Engineer: A broad, greasy tryptophan sits at the heart of the site we want to cover, with a histidine, a glutamate and a tyrosine close by. Which protein is this, and what are we starting from?

Analyst: The target is a deazaflavin-dependent nitroreductase family protein from unclassified Mycobacterium, and the binder is a small protein of 79 residues. All the structures and outcomes we discuss are computed, not measured: they are what a structure prediction model expects, and real binding may differ.

Engineer: Here are the sequences, then.
Target: MNADCDTGSGVDGQYVPSQSEWVRTQVADYEASGGVAGAPLKGRPVVILTSVGAKSGKVRKNPVMRIVDGDRYVAVASAGESLTNPSRYANLVAHPTVRLQDGASVPVFQAREVSGKEKRYYWTVAERFWPHFPEYRRLAGGRDIPIMVLEPIALTHAGATVGEQT
Starting binder: MVTAVFLFAEVIDGEKKVIAFIELENGSTLIFIEPYSEFKSRKSPQDFVKFALKELGLDPNFDDDSAIEYYNGLDDEND

A model of the two together, with the target as the first chain:
Amino acid sequence: MNADCDTGSGVDGQYVPSQSEWVRTQVADYEASGGVAGAPLKGRPVVILTSVGAKSGKVRKNPVMRIVDGDRYVAVASAGESLTNPSRYANLVAHPTVRLQDGASVPVFQAREVSGKEKRYYWTVAERFWPHFPEYRRLAGGRDIPIMVLEPIALTHAGATVGEQT
Amino acid sequence: MVTAVFLFAEVIDGEKKVIAFIELENGSTLIFIEPYSEFKSRKSPQDFVKFALKELGLDPNFDDDSAIEYYNGLDDEND
């Protein structure tokens, strides 16, 4: 086992499973199977987002809709966040380095919030993956739903293994 | 008949609600909305969907193995 490849991601920490049994089960099944289980197979697939809590610093895992644009992923922030408590959006703002599992691969990404013309573009991307986003936005009463773009980043330099001596 | 169900949490008219988007084999999509407190009182998301189907005048039985595909905001727990 190469221990040097297991450090420095910025997403490592104490994992706190969801209090929801169905979320815990979905995440566990997805991870154990490399995305074969734990993903709904009818319609649109799911990916697993691993992020760090804004308040606790602990690791959270959430199933989210798979929305992809080239090597980037798009996260549409859920409505109904409590303004008094951190949420998935607040966590991504505070700790933008995340992991995202799409099948068997779990690369590292940097999250950034988009606005203006770029946000309008990413709404069109989201609508290609789920055509009901316009109706959802209408039901949300015009709330300016945050969009986070997840951009891939390189893992820690492999140079740590160069000085390896027995 | 049901091919996919998407569940969302949202604030509508000052109250947190659950929205179900129920996709049917014929290409139609039905929408069912209830207060989050009612949703939370049910035994499972599958029981909510069965209730929603019954209220919409549809067969409440569906293949639930992979029917519920997305629960944005339903797993958005406090840090």

Analyst: The tryptophan is the target's W130. In the starting model, the binder's F6, F8 and F21, all on its first two strands, lie against it. F21 also touches the target's H132, E135 and Y136. Further along, the binder's E10 pairs with the target's R143, and its C-terminal loop carries several acids: D75 pairs with the target's R88, and D79 sits among G53, K55, S56 and R60.

Engineer: The first design is P35D+E69Q. P35, on the third strand, has no steady contact with the target, while E69, on the fourth, rests against the target's P40. Does the binder bind the target better with these edits?

Analyst: Yes, better, by the prediction, so both edits are carried forward. Q69 keeps P40 and adds the target's R44, while D35 still touches nothing. The extra R44 contact may help, but the two edits came together and the contacts can't divide the credit.

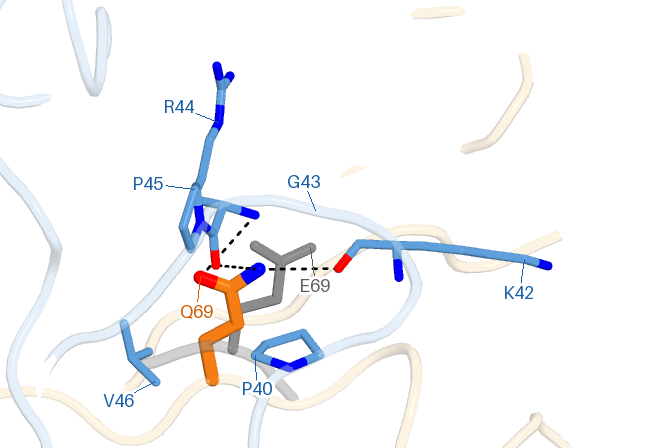
E69Q in close-up, with the old side chain in gray, the new one in orange and the target's P40, K42, G43, R44, P45 and V46 in blue. In every panel, a dashed line is a polar contact in that particular model; the description keeps to bonds found in a majority of the models.

Engineer: Next is T29V+E77Y, on top of those. T29 lies against the target's H132. E77, in the C-terminal loop, hydrogen-bonds to S18 and to the backbone of Q19, and pairs with R60. I would like to ask, if you don't mind, whether this is bad news for the binding.

Analyst: Neither good nor bad, as predicted, so the best design so far stays as it was. V29 still rests on H132. Y77 gives up the polar contacts and lies against R60 instead. An aromatic ring can sit well on an arginine, which may offset the lost charge pair.

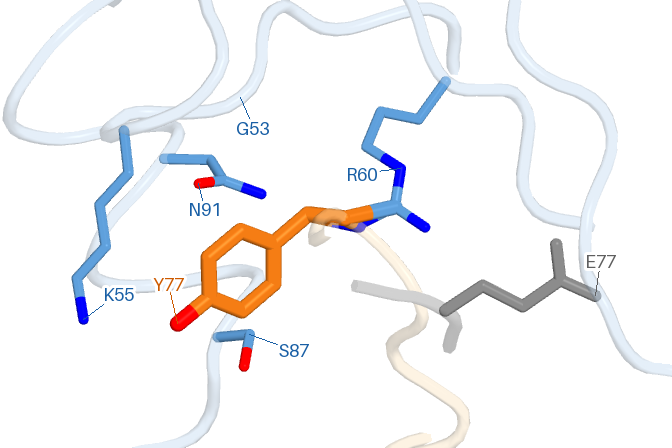
E77Y in close-up, with the target's G53, K55, R60, S87 and N91.

Engineer: What about F51E+E77D? F51, on the second helix, has no steady contact with the target, and E77 has the contacts we just went through. Is this variant a stronger or weaker binder than the best design so far?

Analyst: Neither; it is predicted to be about on par, and the edits are not kept. E51 also touches nothing. D77 is one carbon shorter and only grazes the target's N62 and S87. Losing E77's contacts at so little predicted cost suggests they contribute little, though F51E could be masking an effect.

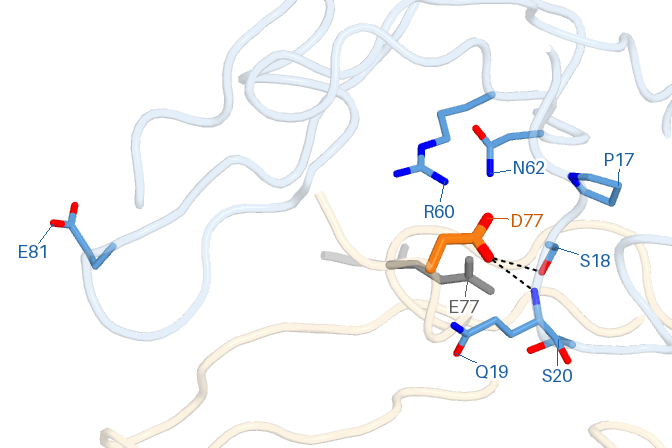
E77D in close-up, with the target's P17, S18, Q19, S20, R60, N62 and E81.

Engineer: Now F6Y+E10I, both on the first strand. F6 lies on the target's W130. E10 hydrogen-bonds to Y136, touches A140 and pairs with R143. Does the binder bind the target better with these edits?

Analyst: Yes, better, according to the model, and both edits are carried forward. I10 loses the charge pair with R143 but lies against the target's Y136, L139 and A140, a largely greasy patch that probably suits a greasy side chain. Y6 keeps W130 and adds R44. Neither edit is isolated, so they share the credit.

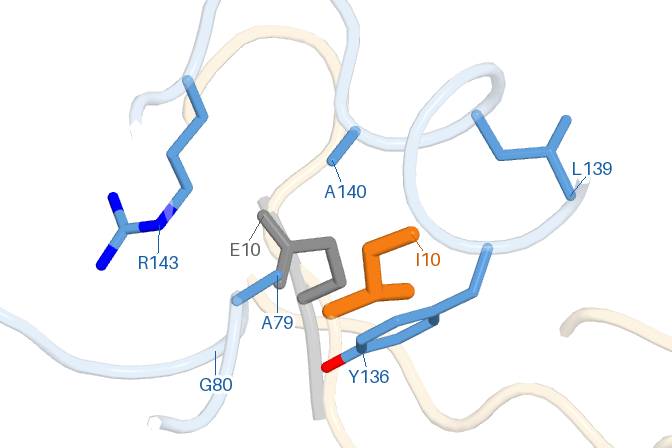
E10I in close-up, with the target's A79, G80, Y136, L139, A140 and R143.

Engineer: I68K+Y71V comes next, on the fourth strand. I68 has no steady contact, and Y71 rests on the target's V64 and M65. Is this bad news for the binding?

Analyst: Yes, it's bad news in the prediction, and the best design so far is unchanged. K68 picks up P40, but V71 leaves V64 and M65 for W22, with its backbone hydrogen-bonding to R88. Valine is much smaller than tyrosine and probably covers less of the greasy surface there. I68K could also play a part.

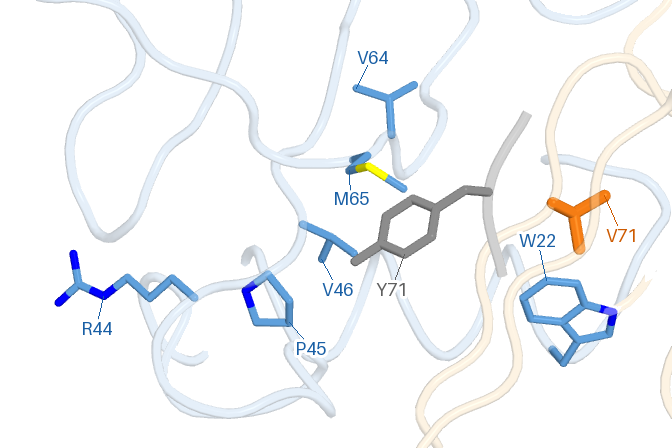
Y71V in close-up, with the target's W22, R44, P45, V46, V64 and M65.

Engineer: Then G73A+D75N, in the C-terminal loop. G73 only grazes the target's S78 and R88. D75 touches V23, hydrogen-bonds to N62 and pairs with R88. Is this variant stronger or weaker than the best design so far?

Analyst: Weaker, as modelled, so neither edit is kept. N75 stays on V23 but reaches R88 only through its backbone, and the bond to N62 is gone. Asparagine has no charge, so the pairing with the target's arginine is lost, which is a likely reason. A73 changes little by contact, but it isn't ruled out.

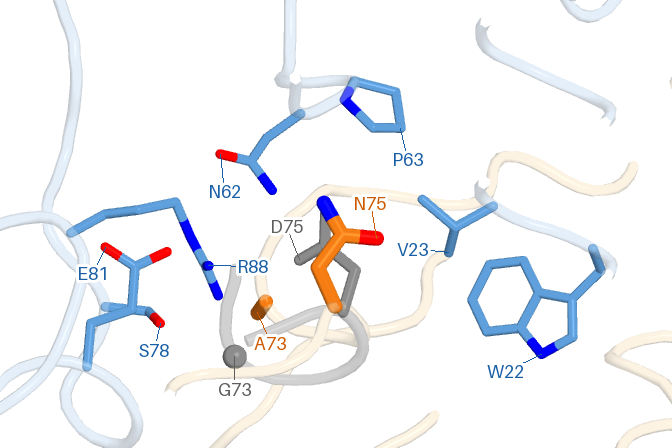
G73A and D75N in close-up, with the target's W22, V23, N62, P63, S78, E81 and R88.

Engineer: How about V11Y+D79N? V11, on the first strand, shares a backbone-to-backbone hydrogen bond with the target's A79 and touches G80. The binder's own D79, at the very end of the chain, touches G53, K55, S56 and P86, and its side chain bonds to the backbone of A54, K55 and S56. Does the binder bind better with these edits?

Analyst: No, worse, in the prediction, and the best design so far stands. Y11 keeps its bonds and adds a little contact with A79. N79 holds only a backbone-to-backbone bond with A54. The missing negative charge beside the target's K55 probably matters, though V11Y came along with it.

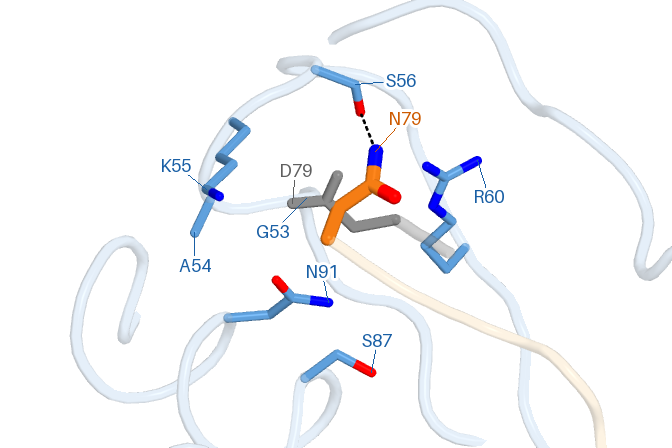
D79N in close-up, with the target's G53, A54, K55, S56, R60, S87 and N91.

Engineer: Now I19L+F21M, on the second strand. I19 touches the target's Y136, and F21 lies across W130, H132, E135 and Y136. Is this bad news for the binding?

Analyst: Yes, and a lot of it: the design is predicted to be far worse, so it is dropped. L19 keeps Y136 and even adds L139. M21 holds W130, H132 and E135 but loses Y136. Methionine is greasy but lacks the flat ring that suits an aromatic neighborhood, so F21M is the likelier culprit, though not a proven one.

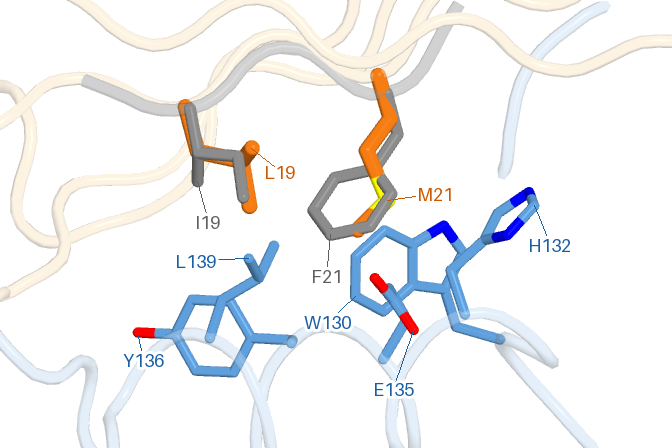
I19L and F21M in close-up, with the target's W130, H132, E135, Y136 and L139.

Engineer: D75M+E77Y returns to the loop. D75 still has V23, N62 and R88, while E77 now only grazes S18, S20 and P86. Is this variant stronger or weaker than the best design so far?

Analyst: Weaker, by the model's estimate, and not carried forward. M75 moves onto the target's S20 and W22, leaving R88 without its charged partner there. Y77 gains plenty: contact with R60, N62 and R88, and a hydrogen bond to N91. Since that doesn't rescue the design, losing the acid at 75 is the likelier cause.

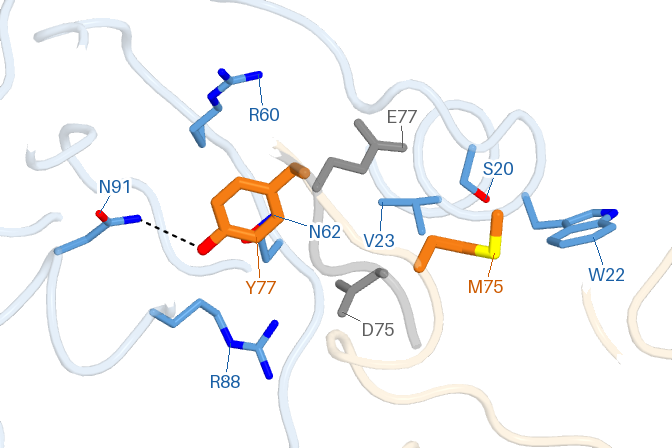
D75M and E77Y in close-up, with the target's S20, W22, V23, R60, N62, R88 and N91.

Engineer: Next, A9S+I10K on the first strand. The backbone of A9 hydrogen-bonds to the target's Y136, and I10 lies against Y136, L139 and A140. Does the binder bind better with these edits?

Analyst: No, far worse, as predicted, so the best design so far remains. K10 keeps A140 and bonds to S78, but leaves Y136 and L139. S9 merely grazes Y136. A positive charge is probably a poor fit for this greasy patch, though A9S may add to the loss.

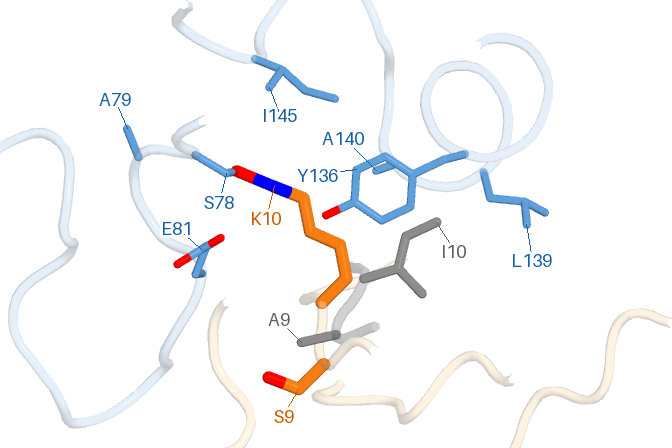
A9S and I10K in close-up, with the target's S78, A79, E81, Y136, L139, A140 and I145.

Engineer: F21V+D79N pairs two positions we have met. F21 spans W130, H132, E135 and Y136, and D79 holds the stretch from G53 to S56, plus P86. Is this bad news for the binding?

Analyst: Yes, very bad news in the prediction, and neither edit is kept. V21 retains only W130 and H132, probably because it is too small to span the patch. N79 keeps several contacts here, largely through its backbone, but again brings no charge to K55. The two effects can't be separated.

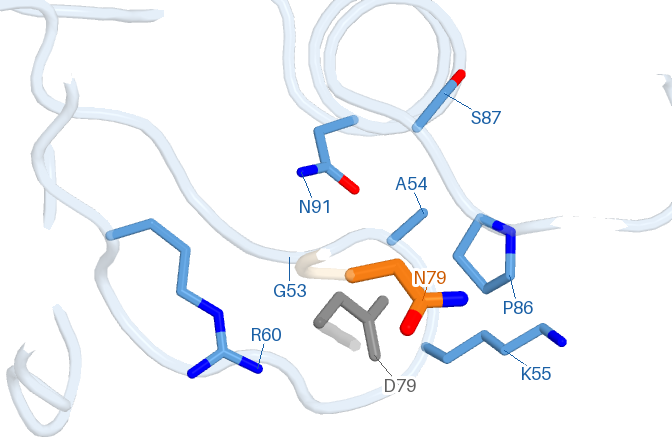
D79N in close-up, with the target's G53, A54, K55, R60, P86, S87 and N91.

Engineer: Then L74M+D75N. L74 lies on the target's W22, and D75 has V23, N62 and R88. Is this variant stronger or weaker than the best design so far?

Analyst: Weaker, as computed, so it goes no further. M74 loses its steady contact altogether. N75 still touches V23 and hydrogen-bonds to R88 and to the backbone of P63, yet it cannot supply the negative charge. Either loss could explain the result.

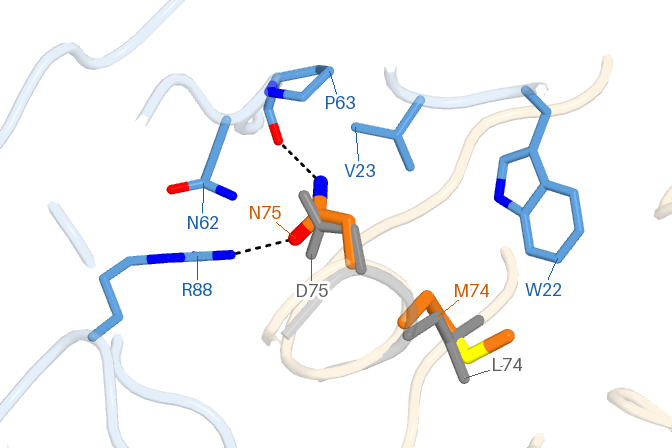
L74M and D75N in close-up, with the target's W22, V23, N62, P63 and R88.

Engineer: What about F21R+I68L? F21 has the same four neighbors as before, and I68 has no steady contact. Does the binder bind better with these edits?

Analyst: No, far worse, the model expects, and the best design so far is unchanged. R21 pairs with the target's E135 and hydrogen-bonds to H132, but abandons W130 and Y136. New polar contacts probably don't repay the lost aromatic one. L68 still touches nothing, which points toward F21R.

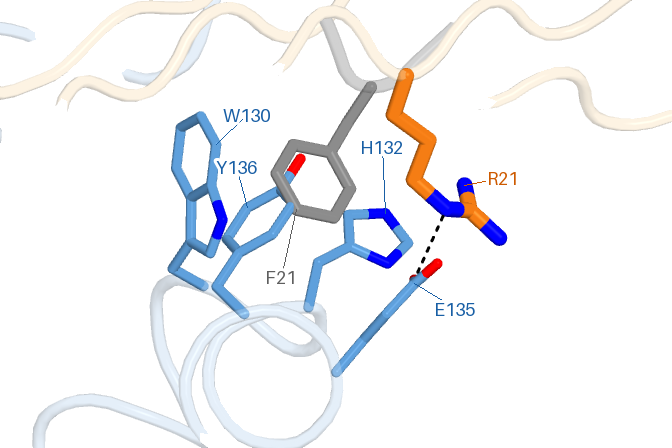
F21R in close-up, with the target's W130, H132, E135 and Y136.

Engineer: Now I10V+P45V. I10 rests on Y136, L139 and A140, and the binder's P45, on the second helix, lies on the target's W22. Is this bad news for the binding?

Analyst: Yes, it's bad news by the prediction, and the edits are not kept. V10 reaches only A140, which fits its smaller size, and V45 has no steady contact. Both losses may count.

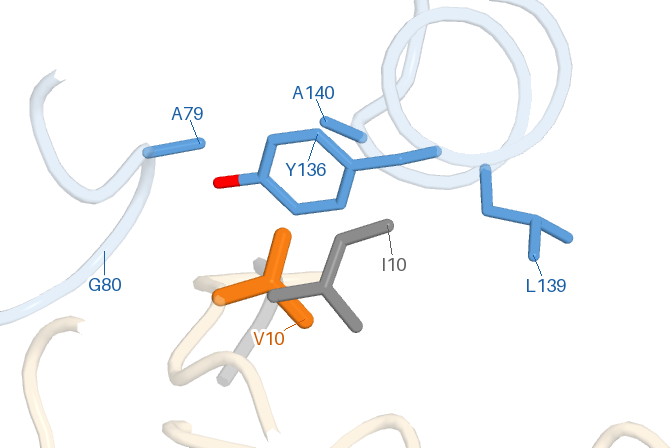
I10V in close-up, with the target's A79, G80, Y136, L139 and A140.

Engineer: And F39Y+D76W? F39, on the first helix, lies on the target's W22. D76, in the loop, pairs with R88 but sits near the like-charged E81. Is this variant stronger or weaker than the best design so far?

Analyst: Weaker, as predicted, so it is set aside. Neither Y39 nor W76 has a steady contact. Tryptophan removes the repulsion from E81, but also the attraction to R88, and the latter probably weighs more. The loss of F39 from W22 may contribute.

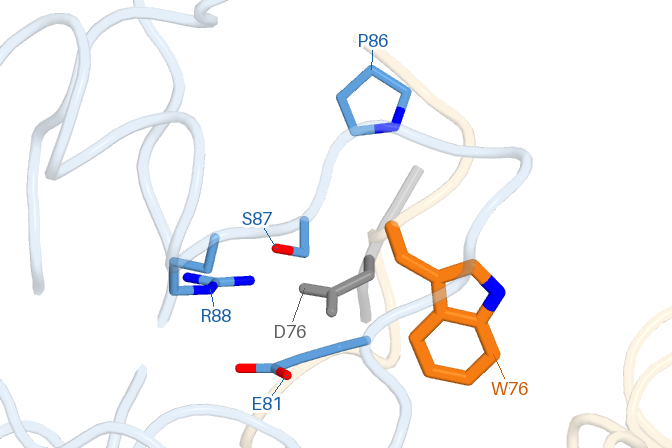
D76W in close-up, with the target's E81, P86, S87 and R88.

Engineer: So which design is the best overall?

Analyst: The one carrying P35D, E69Q, F6Y and E10I, which is predicted to bind better than the start.
Best design: MVTAVYLFAIVIDGEKKVIAFIELENGSTLIFIEDYSEFKSRKSPQDFVKFALKELGLDPNFDDDSAIQYYNGLDDEND

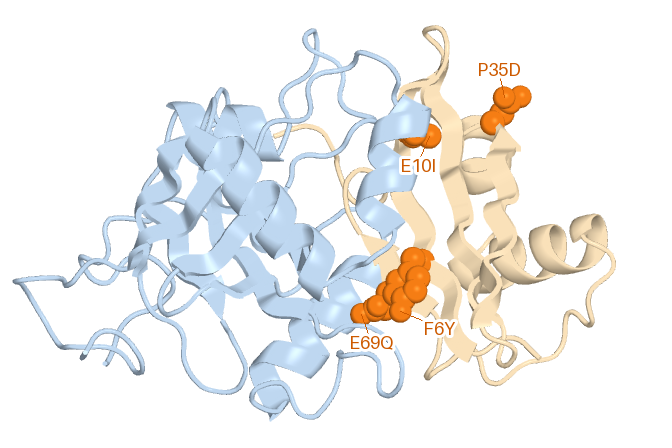
The whole complex, with the target in pale blue, the binder in pale orange and the side chains that differ from the start as orange spheres.

Engineer: What does this target want from a binder?

Analyst: The predictions favor three things. First, a large aromatic at 21, against W130, H132, E135 and Y136. Methionine, valine and arginine there all come with large predicted losses, each alongside another edit.

Second, a greasy side chain of good size at 10, facing Y136, L139 and A140. Isoleucine is in the better design, while lysine and valine appear in worse ones. Tyrosine at 71, over V64 and M65, also looks worth keeping, on the evidence of one paired design.

Third, acids in the C-terminal loop. Aspartate at 75 faces R88, and aspartate at 79 lies by K55. Every design that replaces either is predicted to be weaker, even when hydrogen bonds remain. D76 probably helps too, despite E81.

Engineer: And where is there freedom?

Analyst: Position 77 tolerates tyrosine or aspartate in the predictions, provided D75 stays. Glutamine at 69 and tyrosine at 6 are reasonable choices, but neither has been tested alone. What to avoid is clearer: charge or a small side chain at 21 or 10, and neutral replacements for the acids at 75 and 79.